User: The target is the transcriptional regulatory protein AfsQ1 from Maritalea.

Target sequence: METVLLIDDDDQIIDFLTPLLQEEGFRVLSCADGEAGLNLLKTTTPDLIVVDAMMPRIDGYQFLWHLNASPQTADIPTMMLTSRANASDVSYGKSLGADVYLTKPFQGKEVIACLNYLRVVSQEARKTV

Starting minibinder: PSTITVLLRPEMRDRFLETVRLLKERGVIPANPEEEAARAIRRLSVALTWDQFNAFAEIWKAL

The predicted pose of the binder on its target:
């Protein structure tokens, strides 16, 4: 059972995605902000991360920066939820290790499909060891 | 409609480029091979619609 860490300050997004991801067989851990997400990562290593780009205090890009700074977490496949995916934001997220951007508004099936892709990416990365 | 932008992991460059090449060959994404190839290499990413992403993911898994 693969674990997804879901970080979004919008509890409507959390409430929407959690049962959908659980129905797909993921264990879901959720945090309402980037600091809570970083604290959780001190004791838990999820298989995949979904993070919202726009959050108060520590936003999604600052979260990615911290994630990428540690070898313990830098290779965890990560997708961003965002209101826009302009070229400069995509380039910045890539430099910080993001793997997929999904623009809002989105459907639950799109999040699931992205996570299934990231699952394959994770498996291929493990083979190179 | 949403957009799914897939970002290239450097260690998977050949698989990424082959997947994009197959999407173009099958007509799933627009044909301008020189411009699209240069853009994908420069950006190390591809922006896809839902249907295009499903095709991407299926090809990726098969390679």
């Amino acid at each position: 059972m693969e674990t997804v860490l879901l970080i979004d300050d919008d509890d409507q997004i959390i409430d929407f995605l959690t049962p959908l991801l659980q129905e797909e067989g993921f264990r879901v851990l959720s945090c309402a902000d980037g600091e809570a997400g970083l604290n959780l990562l001190k004791t838990t290593t999820p298989d995949l991360i979904v993070v919202d780009a726009m959050m108060p205090r520590i936003d999604g890009y600052q979260f990615l920066w911290h994630l990428n700074a540690s070898p313990q977490t830098a290779d965890i496949p990560t997708m961003m939820l965002t209101s826009r995916a302009n070229a400069s934001d995509v380039s910045y997220g890539k430099s910080l290790g993001a793997d997929v951007y999904l623009t809002k508004p989105f459907q639950g099936k799109e999040v699931i499909a992205c996570l299934n892709y990231l699952r394959v990416v994770s498996q291929e990365a493990r083979k190179t060891v | 409609p949403s957009t799914i932008t897939v970002l290239l992991r450097p260690e998977m460059r050949d698989r990424f480029l082959e997947t994009v090449r197959l999407l173009k060959e099958r007509g799933v994404i627009p044909a301008n091979p020189e411009e699209e190839a240069a853009r994908a290499i420069r950006r190390l990413s591809v922006a896809l619609t839902w249907d295009q992403f499903n095709a991407f993911a299926e090809i990726w898994k098969a390679l």

Model: However plausible, the structures and binding effects described here are computed, not measured.

User: The first design is T3P+R9V. Binder Thr3 pairs its backbone with target Thr103, while Arg9 salt-bridges target Asp99, hydrogen-bonds to Asp75's backbone and touches Val121. Is this a worse binder than the start?

Model: Yes, it is predicted to bind worse, and no reliable pose emerges. Proline lacks the backbone NH used in strand pairing and valine cannot form a salt bridge, so either could be responsible.

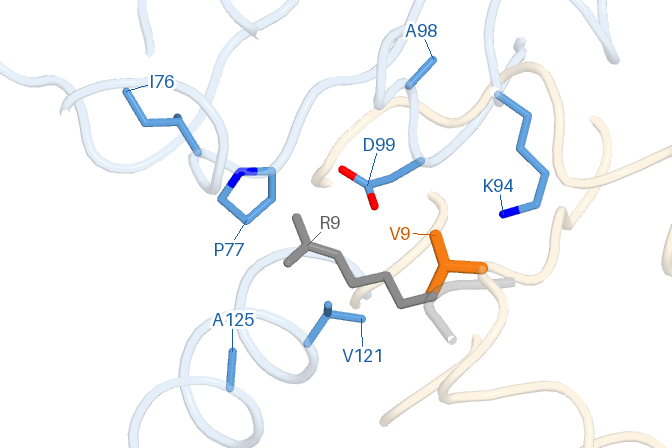
R9V, overlaid on the earlier pose near target Asp99 and Val121, with the old side chain gray, the new one orange and target residues blue. Dashes in these pictures mark polar contacts in a single prediction; the discussion ignores those that don't recur across predictions.

User: R9I+R43H replaces the same loop arginine, plus the binder's helical Arg43, which grazes target Lys94. Does it strengthen binding?

Model: No, predicted binding gets weaker, and the binder's placement is uncertain. Losing the charge pair with target Asp99 is again a plausible cause, though neither edit is isolated.

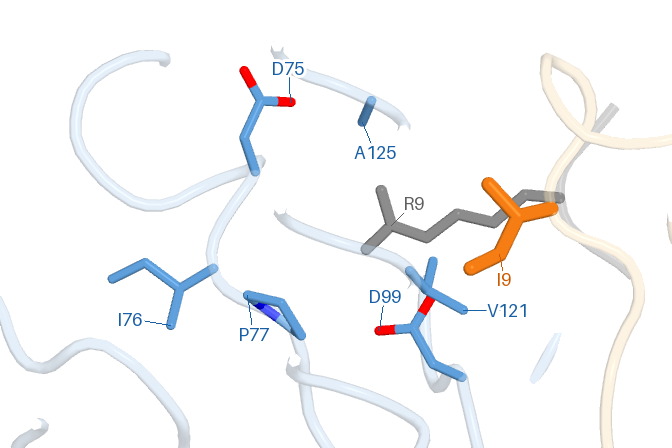
R9I beside target Asp75, Asp99 and Val121.

User: In V6H+N54W, the binder loses strand residue Val6, which rests on target Tyr117, and helical Asn54, which skims Ala113. Claim: this beats the running best. Agree or disagree?

Model: Disagree; it is predicted to bind worse, with no dependable pose. Polar histidine may suit the Tyr117 contact poorly, or tryptophan may crowd the target helix.

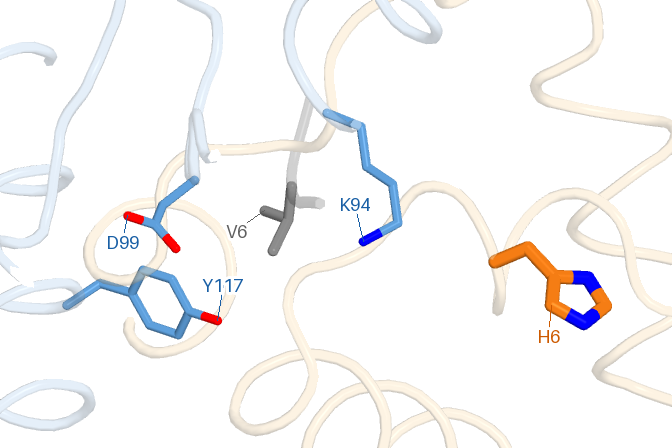
V6H, overlaid on the earlier pose, near target Lys94, Asp99 and Tyr117.

User: Binder Leu7 pairs its backbone with target Asp99 and lies against Val90, Lys94, Ala98 and Tyr101. Does L7I improve, impair or maintain binding?

Model: It is predicted to improve binding and becomes the running best. Ile7 keeps the same partners, while binder Arg43 gains a backbone hydrogen bond to target Lys94 and binder Trp60 leaves target Val121. Isoleucine's preference for strands may help.

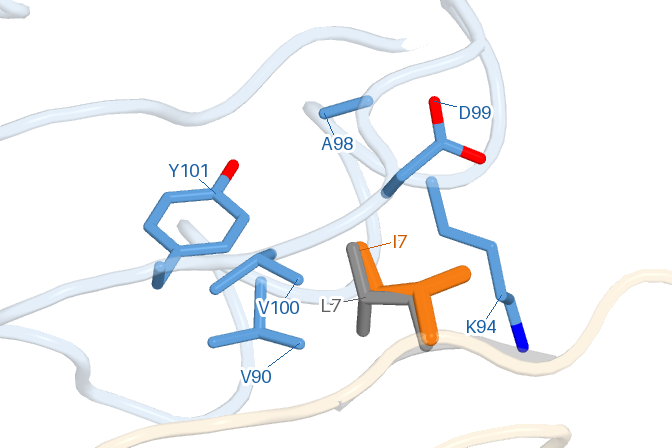
L7I among target Val90, Lys94, Ala98 and Tyr101.

User: Trp50, on the binder's third helix, covers target Lys109, Glu110 and Ala113. Is binding worse after W50S?

Model: Yes, modelled binding is worse. Ser50 touches and hydrogen-bonds to target Glu110 alone, which apparently does not replace the ring's broad contact here.

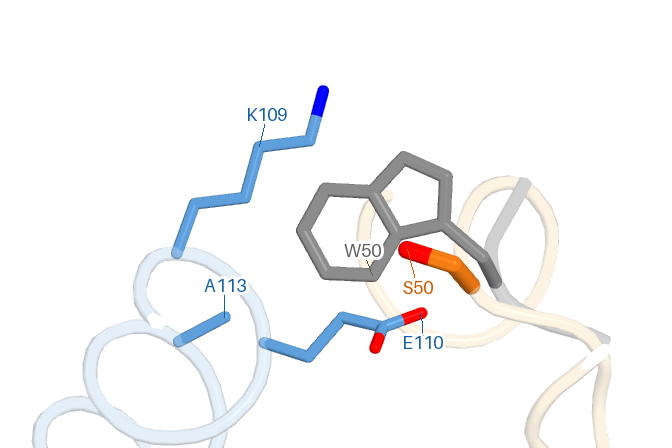
W50S facing target Lys109, Glu110 and Ala113.

User: Farther along that helix, Trp60 meets target Tyr117 and Val120. Does W60F strengthen binding?

Model: No, computed binding gets weaker. Phe60 keeps both partners, so the contacts do not explain the drop; the smaller ring may bury less surface.

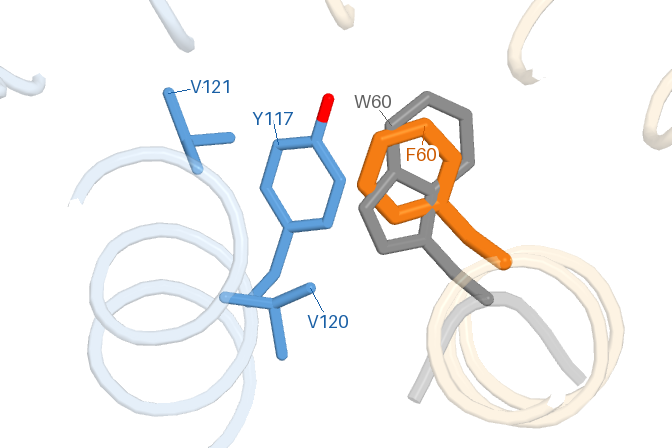
W60F near target Tyr117, Val120 and Val121.

User: R9L changes only binder Arg9, the partner of target Asp75, Asp99 and Val121. Claim: it outperforms the running best. Agree or disagree?

Model: Disagree; predicted binding is far worse, with no trustworthy pose. Leucine offers neither charge nor side-chain hydrogen bonds, suggesting that this acidic patch needs more than hydrophobic contact.

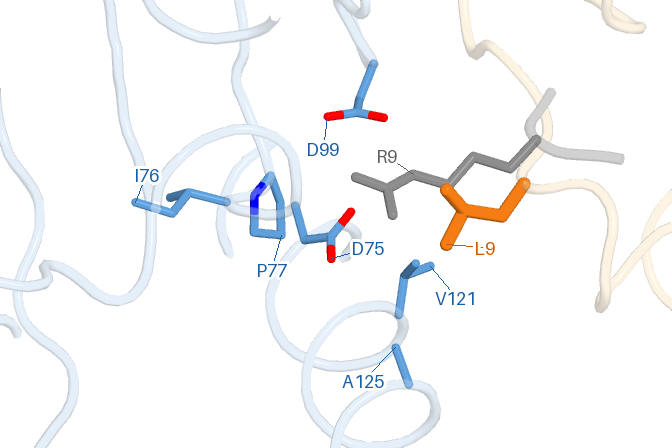
R9L beside target Asp75, Asp99 and Val121.

User: I7L+L44G returns binder Ile7, lying by target Val90 and Tyr101, to leucine, and trims loop residue Leu44, which leans on target Lys94. What is your estimate?

Model: Binding is expected to improve, making this the running best. Leu7 loses target Val90 and Gly44 hardly reaches Lys94. Binder Trp60 gains a hydrogen bond to target Tyr117's backbone, and binder Arg15 shifts its packing from target Glu124 to Val120. Only L44G now differs from the start, so it appears responsible, perhaps by letting the loop relax.

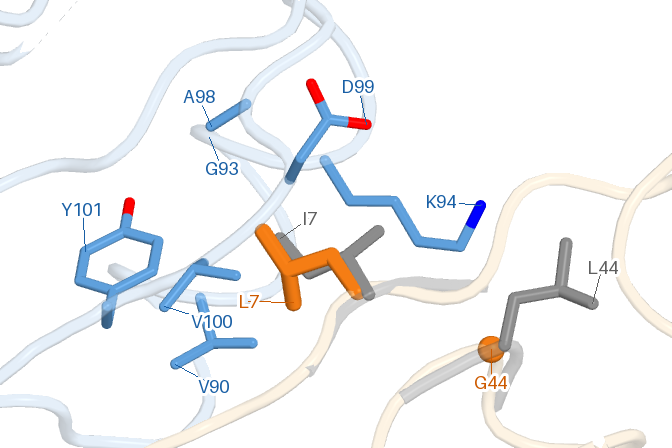
I7L+L44G around target Val90, Lys94 and Tyr101.

User: L7F+R15V alters binder Leu7, against target Lys94, Ala98, Asp99 and Tyr101, and helical Arg15, which touches target Val120 and salt-bridges Glu124. Is this a worse binder?

Model: Yes, it is predicted to be far worse. Phe7 adds target Val90 and a backbone hydrogen bond to Tyr117, while Val15 touches Glu124 without a salt bridge. Binder Phe53 and Phe56 leave target Tyr117, and binder Trp60 loses its hydrogen bond. The missing charge or a shift forced by the larger ring could explain it.

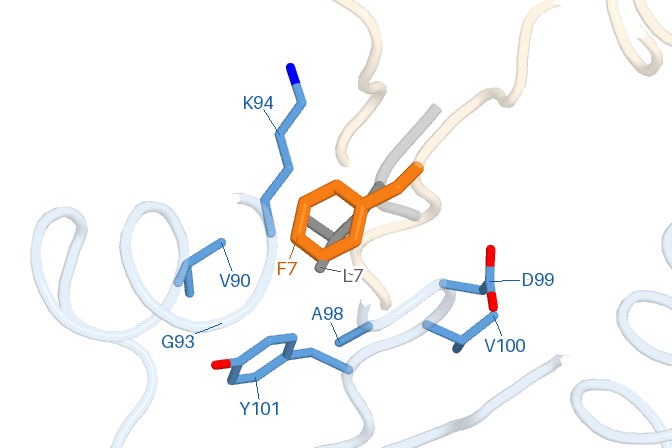
L7F among target Val90, Lys94 and Tyr101.

User: S2H+L7H changes that same leucine and binder Ser2, which hydrogen-bonds to target Glu110. Does it strengthen binding?

Model: No, modelled binding gets much weaker. His2 moves to target Leu102 and Thr103, and His7 loses target Ala98. Binder Thr3 loses its bonds to target Thr103, and binder Arg15 nears the target's like-charged Lys127. Frayed strand pairing is a likely cost, attributable to either edit.

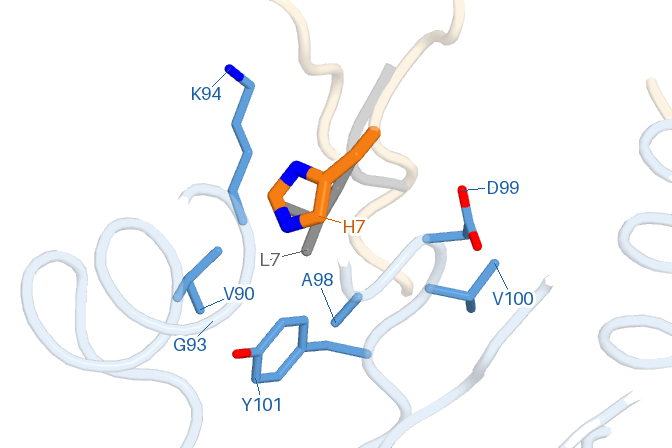
L7H near target Lys94, Ala98, Asp99 and Tyr101.

User: Phe53, on the binder's third helix, sits against target Ala113, Cys114 and Tyr117. Claim: F53M is the better binder. Agree or disagree?

Model: Disagree; it is predicted to be about equal and is not kept. Met53 retains target Cys114 and Tyr117, so a flexible hydrophobic chain seems adequate. Elsewhere, new packing by binder Phe56 and Ala57 may offset contacts lost by Arg9 and Met12.

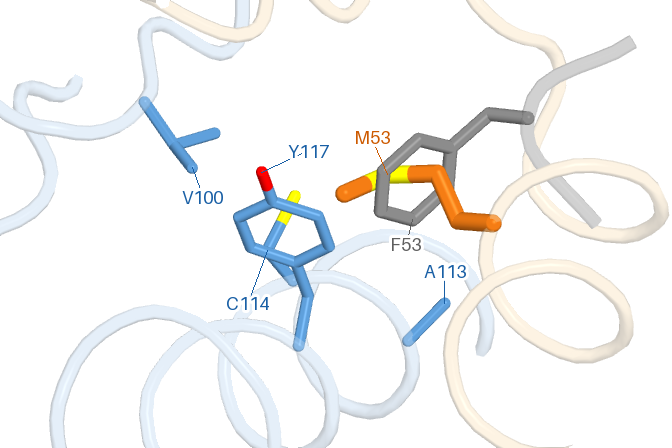
F53M against target Ala113, Cys114 and Tyr117.

User: G44A+F53Y edits that phenylalanine and binder Gly44, which just brushes target Lys94. Does it improve, impair or maintain binding?

Model: It is expected to impair binding severely, and no clear pose emerges. Tyrosine may bury a hydroxyl in a nonpolar site, or alanine may restrict the loop.

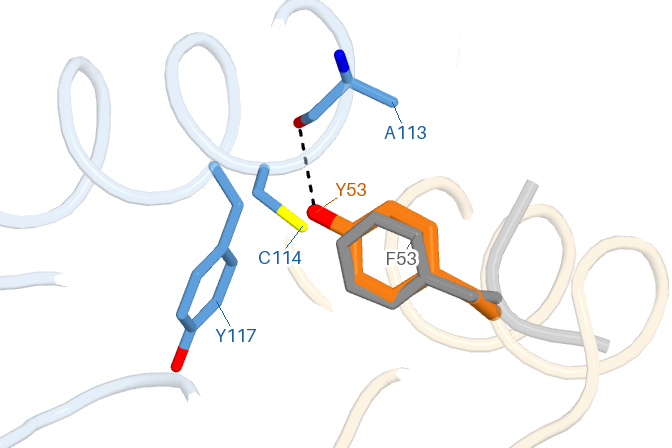
F53Y beside target Ala113, Cys114 and Tyr117.

User: Binder Arg15 touches target Val120 and salt-bridges Glu124. Is binding worse after R15K?

Model: No, predicted binding is better, and R15K joins the running best. Lys15 keeps the bridge and lies against Glu124. Binder Ala57, Trp60 and Lys61 gain contacts with target Tyr117, Glu124 and Val120 respectively, though binder Arg9 and Met12 lose some. The slimmer cation may let the third helix settle closer.

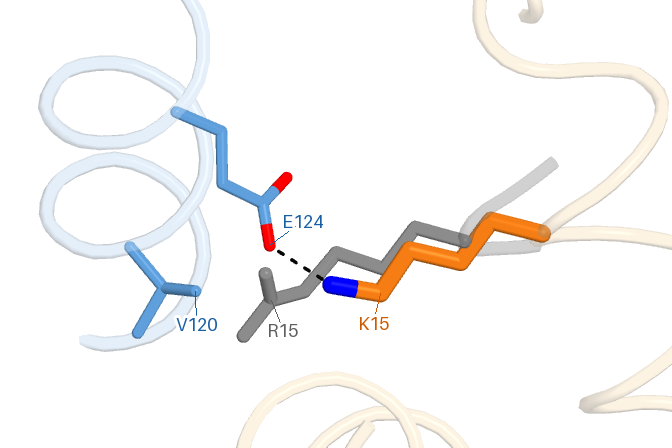
R15K near target Val120 and Glu124.

User: Ser45, on the binder's second strand, scarcely reaches target Val90. Does S45D strengthen binding?

Model: No, computed binding gets far weaker. Asp45 presses on Val90, and binder Ala57 leaves target Tyr117, although binder Arg9 and Met12 recover their contacts. Stripping water from a carboxylate beside a hydrophobic residue is probably costly.

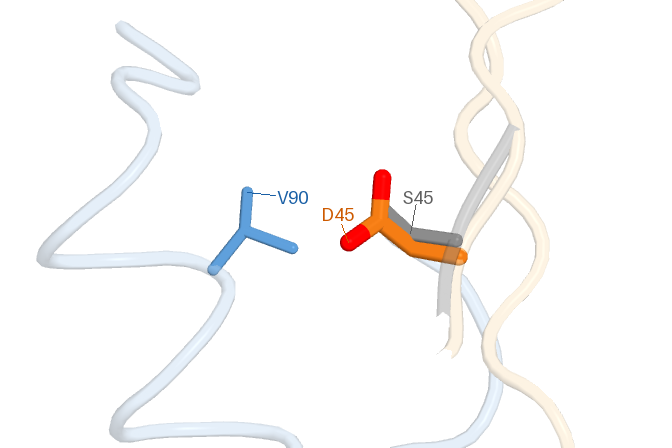
S45D next to target Val90.

User: L8A+W50S shrinks the binder's loop residue Leu8, which grazes target Lys94, and Trp50, still covering target Lys109, Glu110 and Ala113. Claim: this beats the running best. Agree or disagree?

Model: Agree, it is predicted to bind better, and both edits carry forward. Ala8 makes a backbone hydrogen bond to target Lys94, and Ser50 touches target Glu110. Binder Ser2 gains target Phe106, and binder Arg9 regains target Asp75 and Val121. Since W50S alone fared worse earlier, L8A or the changed background may make the difference, but no design separates them.

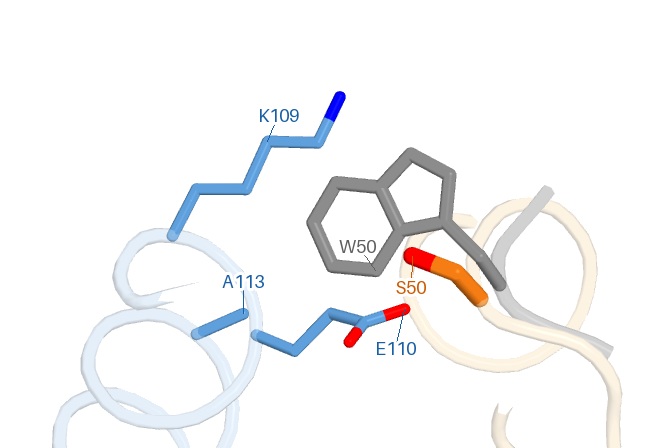
W50S near target Lys109, Glu110 and Ala113.

User: Binder Thr5 touches target Val90 and pairs its backbone with Tyr101. Does T5M improve, impair or maintain binding?

Model: It is expected to maintain binding, so the running best stands. Met5 trades Val90 for packing against Tyr101 and keeps the backbone bond, which may matter more than the side chain.

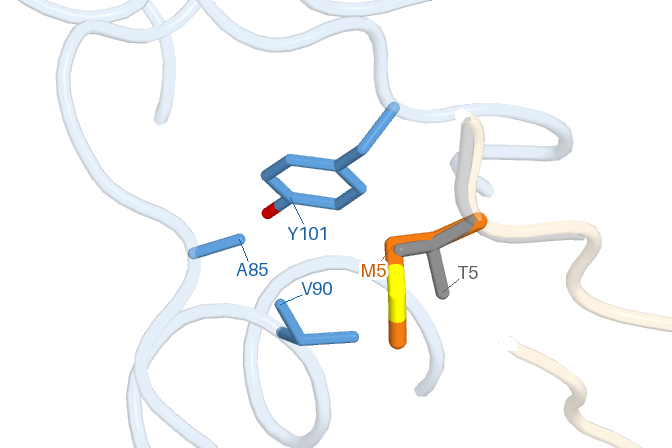
T5M among target Ala85, Val90 and Tyr101.

User: Which design is best overall?

Model: L8A+R15K+L44G+W50S, which is predicted to bind far better than the start and has a confidently modelled interface.

Its sequence: PSTITVLARPEMRDKFLETVRLLKERGVIPANPEEEAARAIRRGSVALTSDQFNAFAEIWKAL

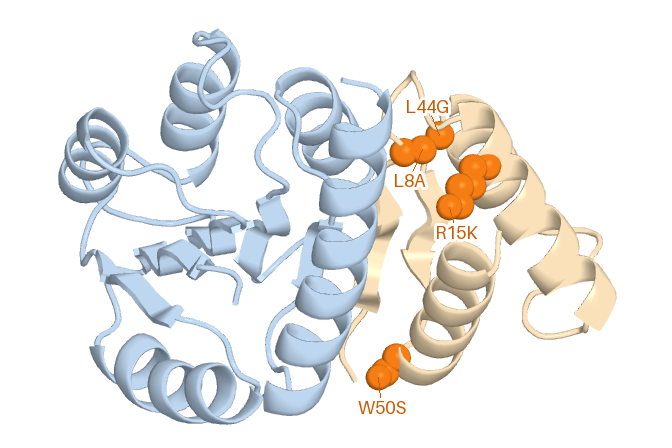
The final complex, with the target pale blue, the binder pale orange and side chains that differ from the start as orange spheres.

User: What does this target want from a binder?

Model: The predictions favor a strand whose residues 3, 5 and 7 pair with target Thr103, Tyr101 and Asp99, with leucine or isoleucine at 7. They favor two positive charges: binder Arg9 for target Asp99, and lysine over arginine at 15 for target Glu124. The target helix around Tyr117 suits hydrophobic partners, namely binder Phe56, Trp60 and phenylalanine or methionine at 53. Near target Lys94, they favor glycine at binder position 44, and alanine at 8 in combination with Ser50.

They disfavor aliphatic residues at 9, aspartate at 45 and phenylalanine at 60. Proline at 3, histidine at 6, rings at 7, valine at 15 and tyrosine at 53 also look risky, though each appears only alongside another edit.